The target is Transcription regulator PadR N-terminal domain-containing protein.

Target sequence: MTLNRKFFLGFIRIHILHKASQGEIYGVQMIKELENHGYEVSPGTMYPILHALEREGFLKSRKENVQGKIRKYYRITGKGQKILTESRKKVSELTREIMV

Starting nanobody (VHH), numbered sequentially like the target: QVQLVESGGGSVQAGGSLRLSCAASGSISRFFAVGWFRQAPGKEREGVAALVIAIDVTYYANSVKGRFTVSLDNAKNTVYLQMNSLKPEDTALYYCAALDAKSLRSSSGPGYLYWGQGTQVTVSA

A model of the two together, with the target as the first chain:
């Protein structure tokens, strides 16, 4: 895996946390959101990432019956918000270095 | 393929304001970041401000913090640089540049920038 691919996957995690800080999210919604920003992320990549973020304590899920189907909603936790804040500072610093 | 066009430059007296525009030919939401750079005669080009579009993270050079604000209008495919309390040392040719989100996957790295032609800002004492 190239260095840029490790950065890309890390940015996807930050992007998920960013959207989760604005309100509850779910898998299909996030795939569409990333696609709108030019990031192609399959369900086979998205759902393991969401699972990992919950296992790490950055997201918390709940299930809801939506029109007869179970949908898993994720919200950001206090731990997730702390990591998001730190990560945003690092992204800002990296952006300065990449674009100078 | 992607074109960036700056506008809004001009001449203003110290203490004045200008708003620069960076209009993109394609969907601006697909960029990872858009940055503003400036180059004064005889000086190296320097980064002024940047916006990481998808997560709304901003960066400002120390020399412009509190005076300049970067913002995005998705509907107009335009990034703005609001410049307030302008000083003679802000005189420069201002450029916008964009980093494509797909460049983050490239083995050659995220260093691919699309540059505009620049717009002149002149601040008189």
């Amino acid at each position: 895996m190239t260095l840029n691919r490790k950065f890309f996957l890390g940015f996807i995690r930050i992007h998920i946390l960013h959207k989760a800080s604005q309100g509850e999210i779910y898998g299909v919604q996030m795939i569409k959101e990333l696609e709108n920003h030019g990031y192609e992320v399959s369900p086979g990549t998205m759902y393991p990432i969401l699972h990992a973020l919950e296992r790490e304590g950055f997201l918390k899920s709940r299930k809801e019956n939506v029109q007869g189907k179970i949908r898993k909603y994720y919200r950001i936790t206090g731990k997730g918000q702390k990591i998001l804040t730190e990560s945003r500072k690092k992204v800002s610093e990296l952006t300065r270095e990449i674009m100078v | 393929q992607v074109q960036l066009v700056e506008s809004g430059g001009g001449s203003v007296q110290a203490g004045g304001s200008l708003r620069l525009s960076c209009a993109a030919s394609g969907s601006i939401s697909r960029f990872f970041a858009v940055g503003w750079f400036r180059q004064a005669p005889g000086k190296e080009r320097e980064g002024v401000a940047a916006l990481v579009i998808a997560i709304d993270v901003t960066y400002y050079a120390n020399s412009v913090k509190g005076r300049f604000t970067v913002s995005l209008d998705n509907a107009k495919n335009t990034v703005y640089l609001q410049m307030n309390s302008l000083k003679p040392e802000d005189t420069a040719l201002y450029y916008c540049a964009a980093l494509d989100a797909k460049s983050l996957r490239s083995s050659s790295g995220p260093g691919y920038l699309y540059w505009g032609q620049g717009t002149q800002v002149t601040v008189s004492a």

All structures here are modelled, and every effect on binding is a computational judgement of the predicted interface rather than a measurement.

## Variant 1: F32V

In the starting design, the first incumbent, CDR1 residue F32 rests against the target's F7 and F11. With valine there, the nanobody is predicted to bind much more weakly, and the model cannot place it reliably. Valine is probably too short to stand in for a ring beside these aromatic side chains. F32 stays.

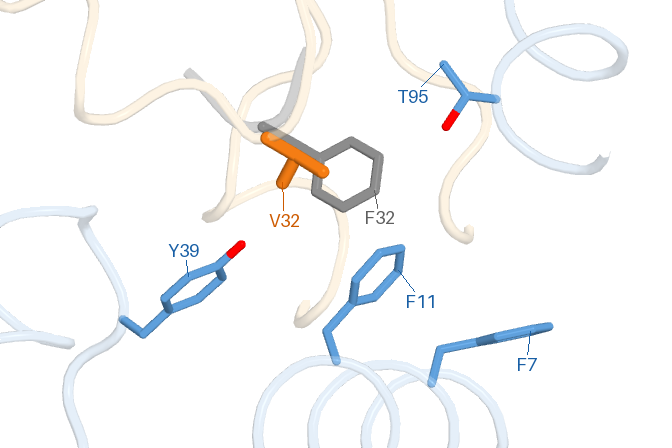
F32V near target F7, F11, Y39 and T95, with the old side chain in gray, the new one in orange and target residues in blue. Dashes in these pictures mark polar contacts in a single prediction; some don't hold up in repeat predictions, and the text doesn't count them.

## Variant 2: G109S+P110L

Both replacements are in CDR3, where G109 grazes the target's N4 and P110 has no consistent partner. The pair is predicted to be beneficial and becomes the incumbent.

S109 makes no lasting contact and L110 only brushes target I98, but binder Y112 now lies against target I98 and M99. Binder V52 loses target T95, and binder R105 comes near the like-charged target R5. Exchanging a glycine and a proline may reshape the loop so that Y112 reaches the helix, though neither replacement can be credited alone.

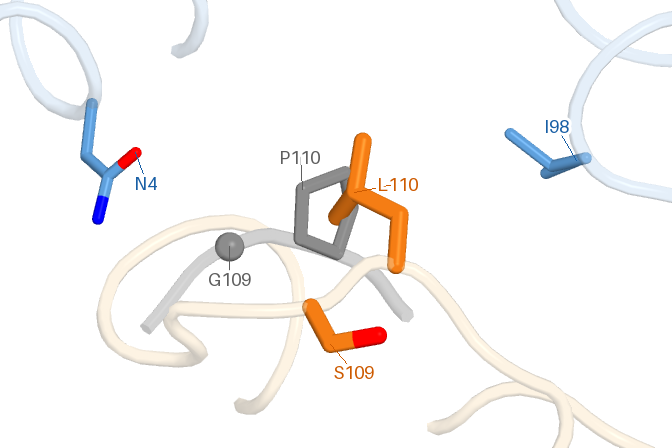
G109S and P110L with target N4 and I98.

## Variant 3: T58S+S106N+Y112E

T58 in CDR2 hydrogen-bonds through its backbone to target S92. In CDR3, S106 skims target N4 and Y112 covers target I98 and M99. This variant is a far poorer predicted binder, with no dependable pose, and is dropped. Putting a charged glutamate against a hydrophobic patch is a plausible cause, but the other replacements may contribute.

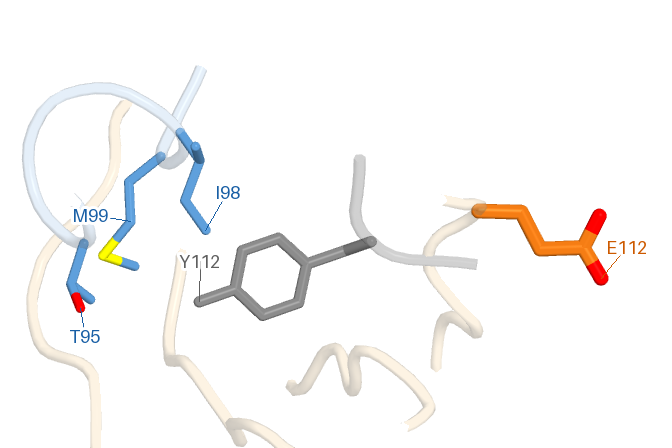
Y112E, laid onto the earlier design's pose, with target T95, I98 and M99.

## Variant 4: I55V+T58Y

CDR2 residue I55 nestles among target F11, H15, H18 and V91 and has a backbone hydrogen bond to target R88, while T58 has one to target S92. The variant is predicted to bind more weakly, so the incumbent holds.

Both backbone bonds survive, but V55 no longer reaches V91, and binder L104 loses target F11. One carbon fewer may leave the pocket underfilled, although the tyrosine's effect cannot be separated out.

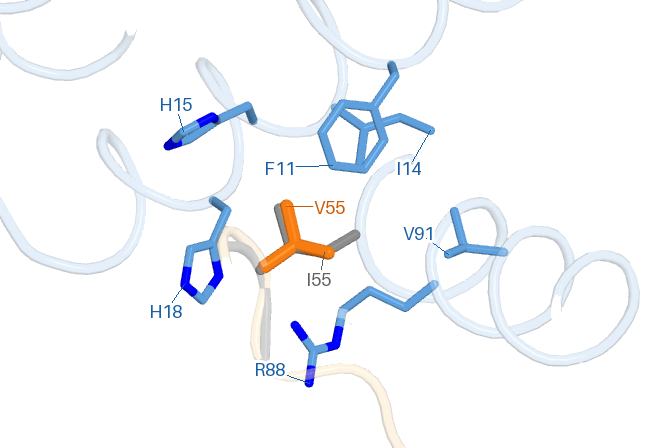
I55V with target F11, I14, H15, H18, R88 and V91.

## Variant 5: V52L+S107G

V52 in CDR2 contacts target F11 and V91, and the backbone of S107 in CDR3 hydrogen-bonds to target N4. Together the replacements are predicted to be strongly deleterious, and the variant is set aside.

L52 meets target T95 instead of valine's partners, and G107 gives up the N4 bond for glancing contact with target T2 and L3. Binder I55 also loses target V91, and binder L104 loses target F11. The longer leucine may fit poorly and displace its neighbors.

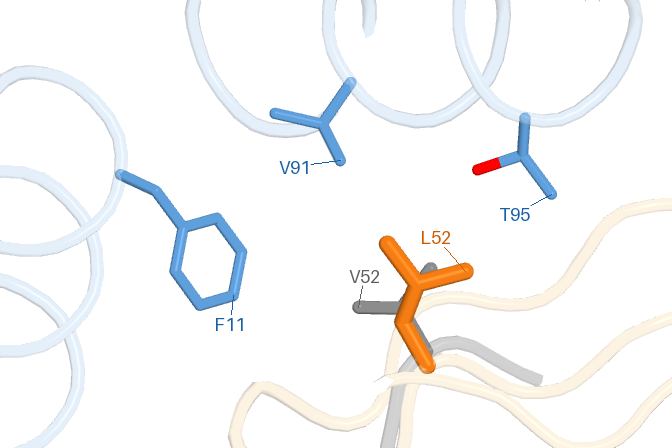
V52L with target F11, V91 and T95.

## Variant 6: R105Q

CDR3 residue R105 leans on target F8 and hydrogen-bonds to the backbone of target E40, with its positive charge close to target R5. Glutamine is predicted to be neutral, and the incumbent keeps arginine.

Q105 preserves the F8 contact and the hydrogen bond, sits against E40 and removes the like-charge pairing. The position seems to need a long hydrogen-bond donor, with charge mattering little.

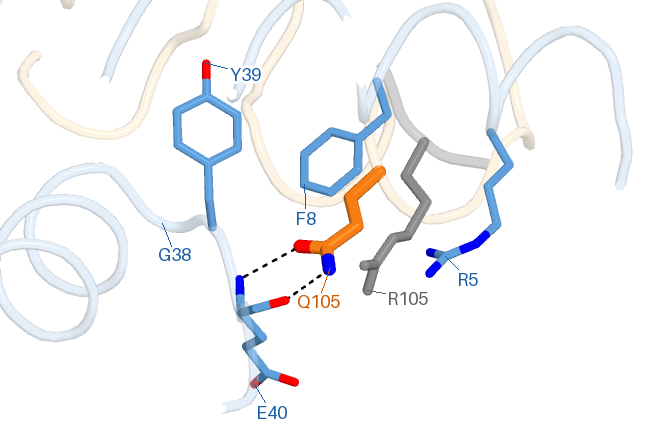
R105Q with target R5, F8, G38, Y39 and E40.

## Variant 7: F32L+L104G

In the incumbent, F32 touches target F11, and L104 in CDR3 touches target F7, F11 and Y39. Far weaker binding is predicted, and the model settles on no convincing arrangement. Both replacements take hydrophobic bulk away from the same aromatic cluster, which probably leaves it poorly covered. Neither is kept.

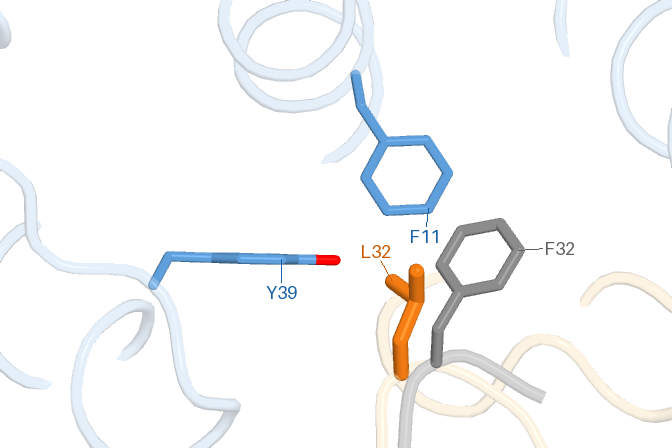
F32L with target F11 and Y39.

## Variant 8: V52N+A54H

These CDR2 replacements affect V52, which lies against target F11 and V91, and A54, which lies against target H37. The result is a much poorer predicted binder whose placement is uncertain, and it is discarded. Asparagine brings a polar amide to a hydrophobic site, and histidine may crowd the space that alanine occupies. Either could be responsible.

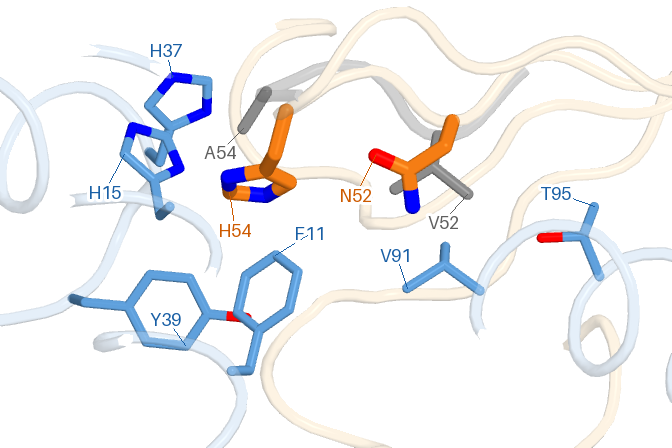
V52N and A54H with target F11, H15, H37, Y39, V91 and T95.

## Variant 9: I55N+Y59T+L104W

I55 occupies the pocket of target F11, H15, H18 and V91. Y59, also in CDR2, spans target T95, R96 and M99, and L104 meets target F7, F11 and Y39. The combination is predicted to be highly deleterious and is not adopted.

No trustworthy pose emerges. The variant puts a polar group in the pocket, removes a ring from the helix and adds a large one beside the aromatic cluster, and any of these might disrupt the fit.

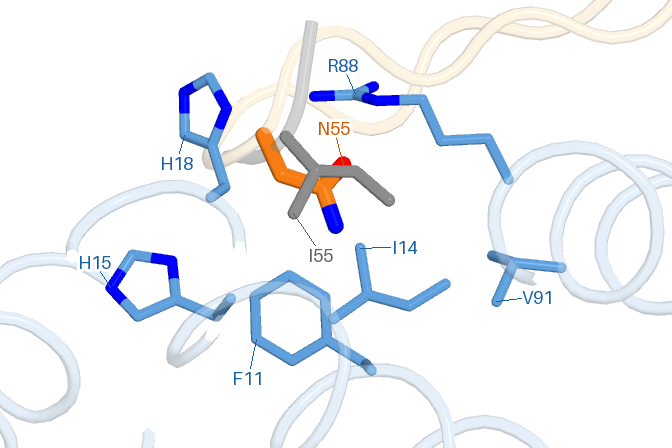
I55N with target F11, I14, H15, H18, R88 and V91.

## Variant 10: R105Q+S107G+L113Q

Within CDR3, R105 engages target F8 and the E40 backbone, S107 bonds to target N4, and L113 has no regular target contact. The variant is predicted to bind about as tightly as the incumbent, which remains in place.

Q105 contacts target F8, Y39 and E40 and keeps its hydrogen bond. Q113 stays clear of the target, and binder L104 loses target F11. G107 retains the N4 bond, which needs only the backbone. That tolerance makes V52L the likelier source of trouble in variant 5.

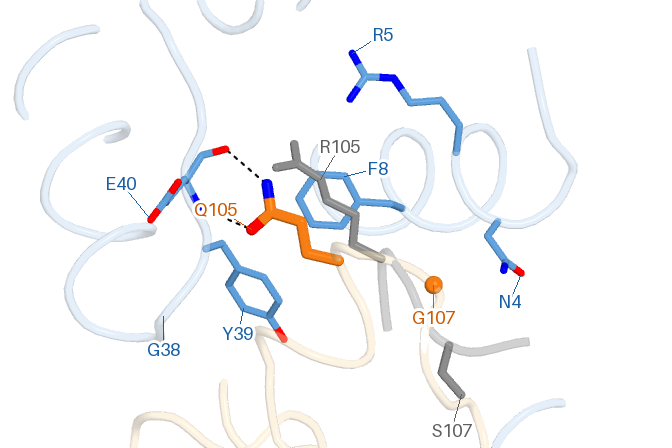
R105Q and S107G with target N4, R5, F8, G38, Y39 and E40.

## Variant 11: Y59D

The ring of binder Y59 stretches across target T95, R96 and M99. Aspartate here yields a poorer predicted binder, so tyrosine is retained.

D59 forms a salt bridge with R96 and touches target S92 and E93, but leaves T95 and M99. Other contacts shift too: binder A50 moves from M99 to T95 and R96, binder I55 loses target V91, and binder T58 loses its bond to S92. An exposed salt bridge apparently cannot repay the loss of the ring's broad coverage.

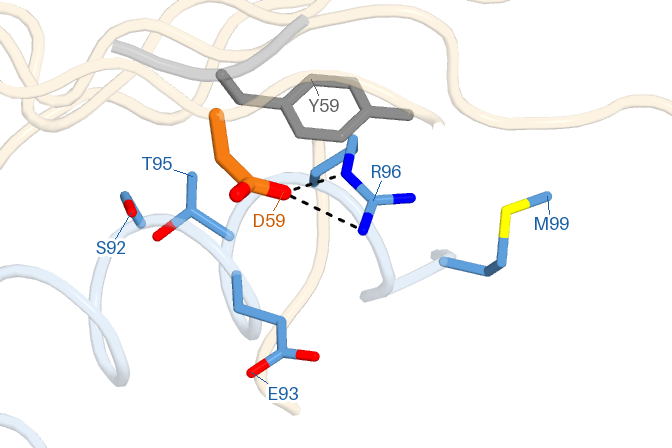
Y59D with target S92, E93, T95, R96 and M99.

## Variant 12: L104V+R105Q+S107G

Binder L104 contacts target F7, F11 and Y39, R105 contacts target F8 and the E40 backbone, and S107 bonds to target N4. This variant is predicted to bind more tightly and takes over as the incumbent.

V104 touches only F7, while Q105 covers F8, Y39 and E40. The hydrogen bonds to E40 and N4 persist, and binder I55 gains target I14. Since R105Q and S107G were part of the neutral variant 10, the valine may be what matters, perhaps by letting the loops settle more closely. It is not tested alone, however.

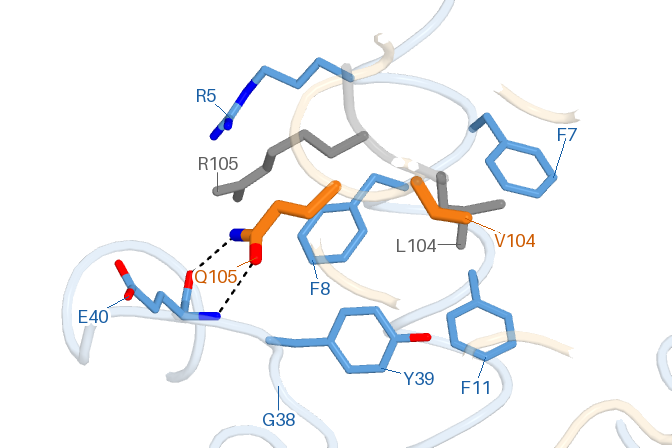
L104V and R105Q with target R5, F7, F8, F11, G38, Y39 and E40.

## Variant 13: I53A

I53 in CDR2 makes only fleeting contact with target H37. Shortening it to alanine is predicted to be deleterious, and the incumbent is unchanged.

A53 has no stable target contact, but so small a difference does not explain the result. Isoleucine may help to support the shape of CDR2.

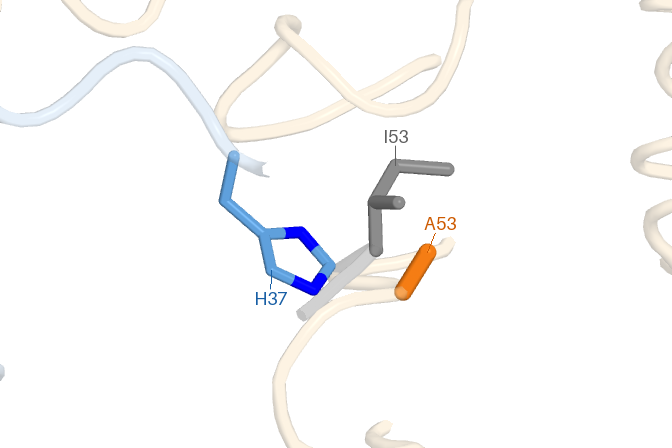
I53A with target H37.

## Variant 14: V57Q+A101P

V57 in CDR2 sits against target R88, V91 and S92, and A101 in CDR3 against target G38 and Y39. The variant is predicted to bind far more weakly and goes no further.

Q57 gains a hydrogen bond to R88 but abandons V91 and S92. P101 keeps alanine's partners, yet the hydrogen bonds from binder S29 to target N36 and binder G107 to target N4 disappear. Lost hydrophobic contact, a backbone constrained by proline, or both could account for the decline.

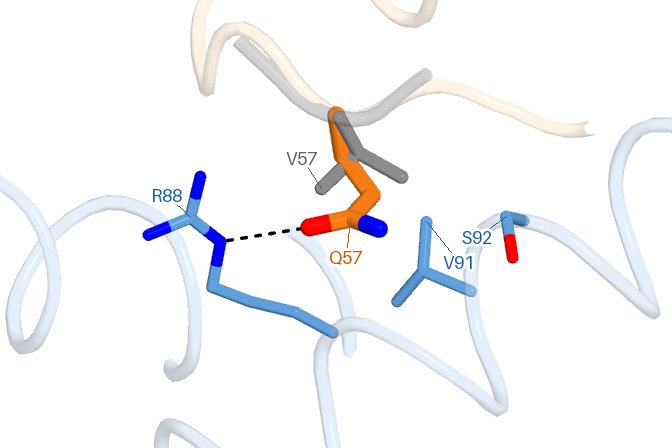
V57Q with target R88, V91 and S92.

## Variant 15: A54M+Y59N+V104N

Binder A54 touches target H37, Y59 covers target T95, R96 and M99, and V104 meets target F7. The three replacements give a much poorer predicted binder and are rejected.

M54 reaches target F11, H15, H37 and Y39, and its backbone bonds to H15. N59 hydrogen-bonds to target S92 but leaves tyrosine's partners, and N104 has no persistent contact. Binder V57 loses target V91, and binder T58 loses its S92 bond. The new contacts probably fail to offset the nonpolar ones given up, and methionine may itself push the loop out of position.

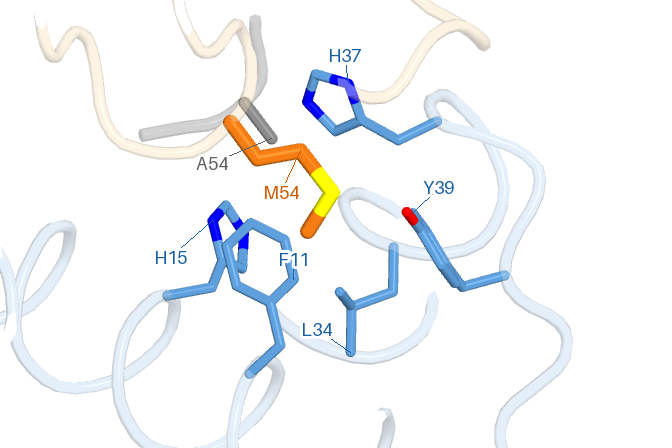
A54M with target F11, H15, L34, H37 and Y39.

## Variant 16: Y112F

Y112 in CDR3 lies over target I98 and M99. Removing its hydroxyl is predicted to be beneficial, making this variant the incumbent.

F112 has the same partners, so the contacts alone do not explain the gain. A wholly nonpolar ring probably suits this hydrophobic patch better, which would also fit the outcome of the glutamate-containing variant 3.

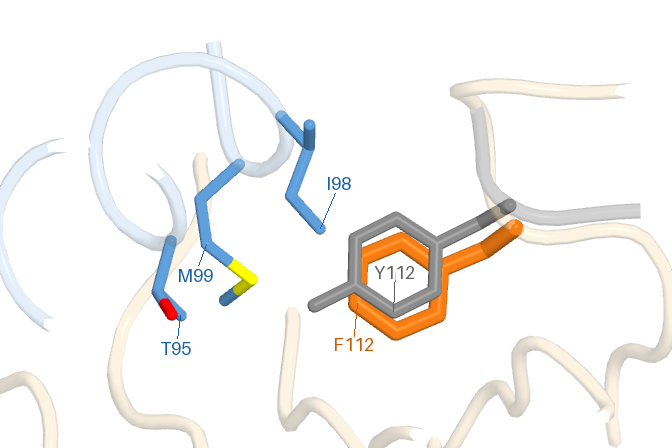
Y112F with target T95, I98 and M99.

## Variant 17: K102R+S109G

In CDR3, K102 just brushes target G38, and S109 has no settled contact. The pair is predicted to be neutral and is not carried forward.

R102 grazes target G38 and E40, G109 grazes target M1 and L3, and binder L110 now rests on target I98. Both replaced positions appear peripheral, which may be why they tolerate these changes.

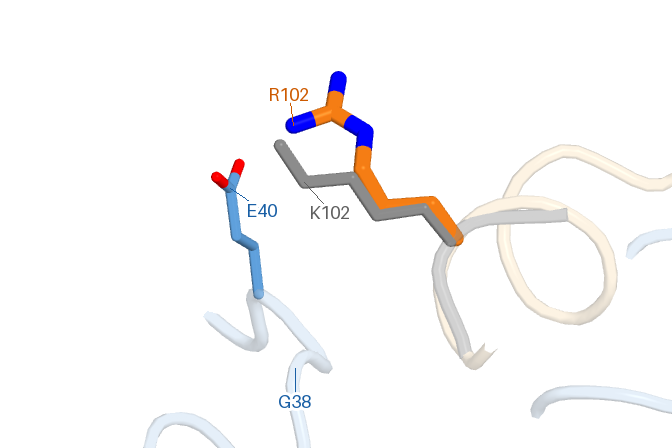
K102R with target G38 and E40.

## Variant 18: I55P+G107A

Binder I55 is surrounded by target F11, I14, H15, H18 and V91, with a backbone bond to target R88. The backbone of G107 bonds to target N4. Weaker binding is predicted for this variant, and the incumbent stands.

P55 keeps the R88 bond but loses H15 and V91, and A107 only skims target L3 and N4. Binder V52 loses target F11, and binder A54 trades target H37 for a backbone bond to H15. Proline likely fills the pocket less fully, though the missing N4 bond may also count.

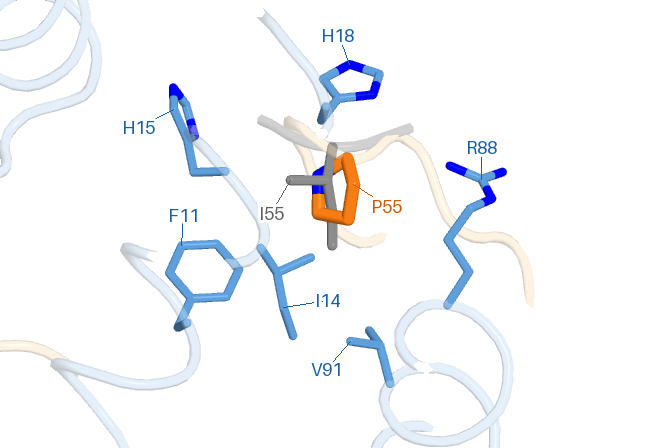
I55P with target F11, I14, H15, H18, R88 and V91.

## Final design

Variant 16 is the best overall, carrying L104V+R105Q+S107G+G109S+P110L+Y112F, all in CDR3. It is predicted to bind much more tightly than the starting design, and its interface is modelled with confidence.

Final sequence: QVQLVESGGGSVQAGGSLRLSCAASGSISRFFAVGWFRQAPGKEREGVAALVIAIDVTYYANSVKGRFTVSLDNAKNTVYLQMNSLKPEDTALYYCAALDAKSVQSGSSLGFLYWGQGTQVTVSA

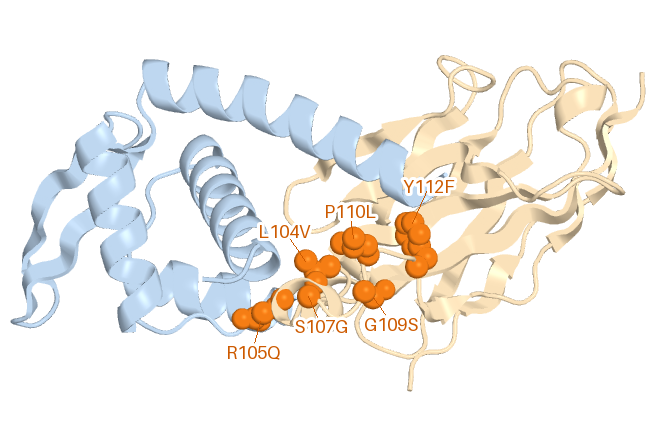
The whole final complex, with the target in pale blue, the binder in pale orange and side chains that differ from the start as orange spheres.

## What the predictions favor

The predictions favor a closely fitted hydrophobic core. Binder F32 supplies an aromatic ring against target F11, V52 a compact branched side chain against target F11 and V91, and I55 a larger one for the pocket formed by target F11, I14, H15, H18 and V91. Small side chains seem to suit binder position 54, beside target H37, and position 104, where valine meets target F7. Binder I53 is worth keeping despite its minimal contact.

Along the target's C-terminal helix, they favor nonpolar coverage: binder V57 over target R88, V91 and S92, binder Y59 over target T95, R96 and M99, and binder F112 over target I98 and M99. Binder F37 and A50 also meet M99.

Hydrogen bonds involving backbone atoms surround this core, joining binder S29 and R30 to target E35 through H37, binder I55 and D56 to target R88, binder T58 to target S92, and binder G107 to target N4. Binder position 105 accepts glutamine or arginine, either of which covers target F8 and bonds to the E40 backbone.

The predictions argue against shrinking F32 or I55, enlarging residues 52 and 54, and putting polar or charged groups at the hydrophobic sites, even when a new hydrogen bond or salt bridge forms. Apart from F32V, I53A and Y59D, the evidence for what to avoid comes from combined replacements, so it is less certain for any one position.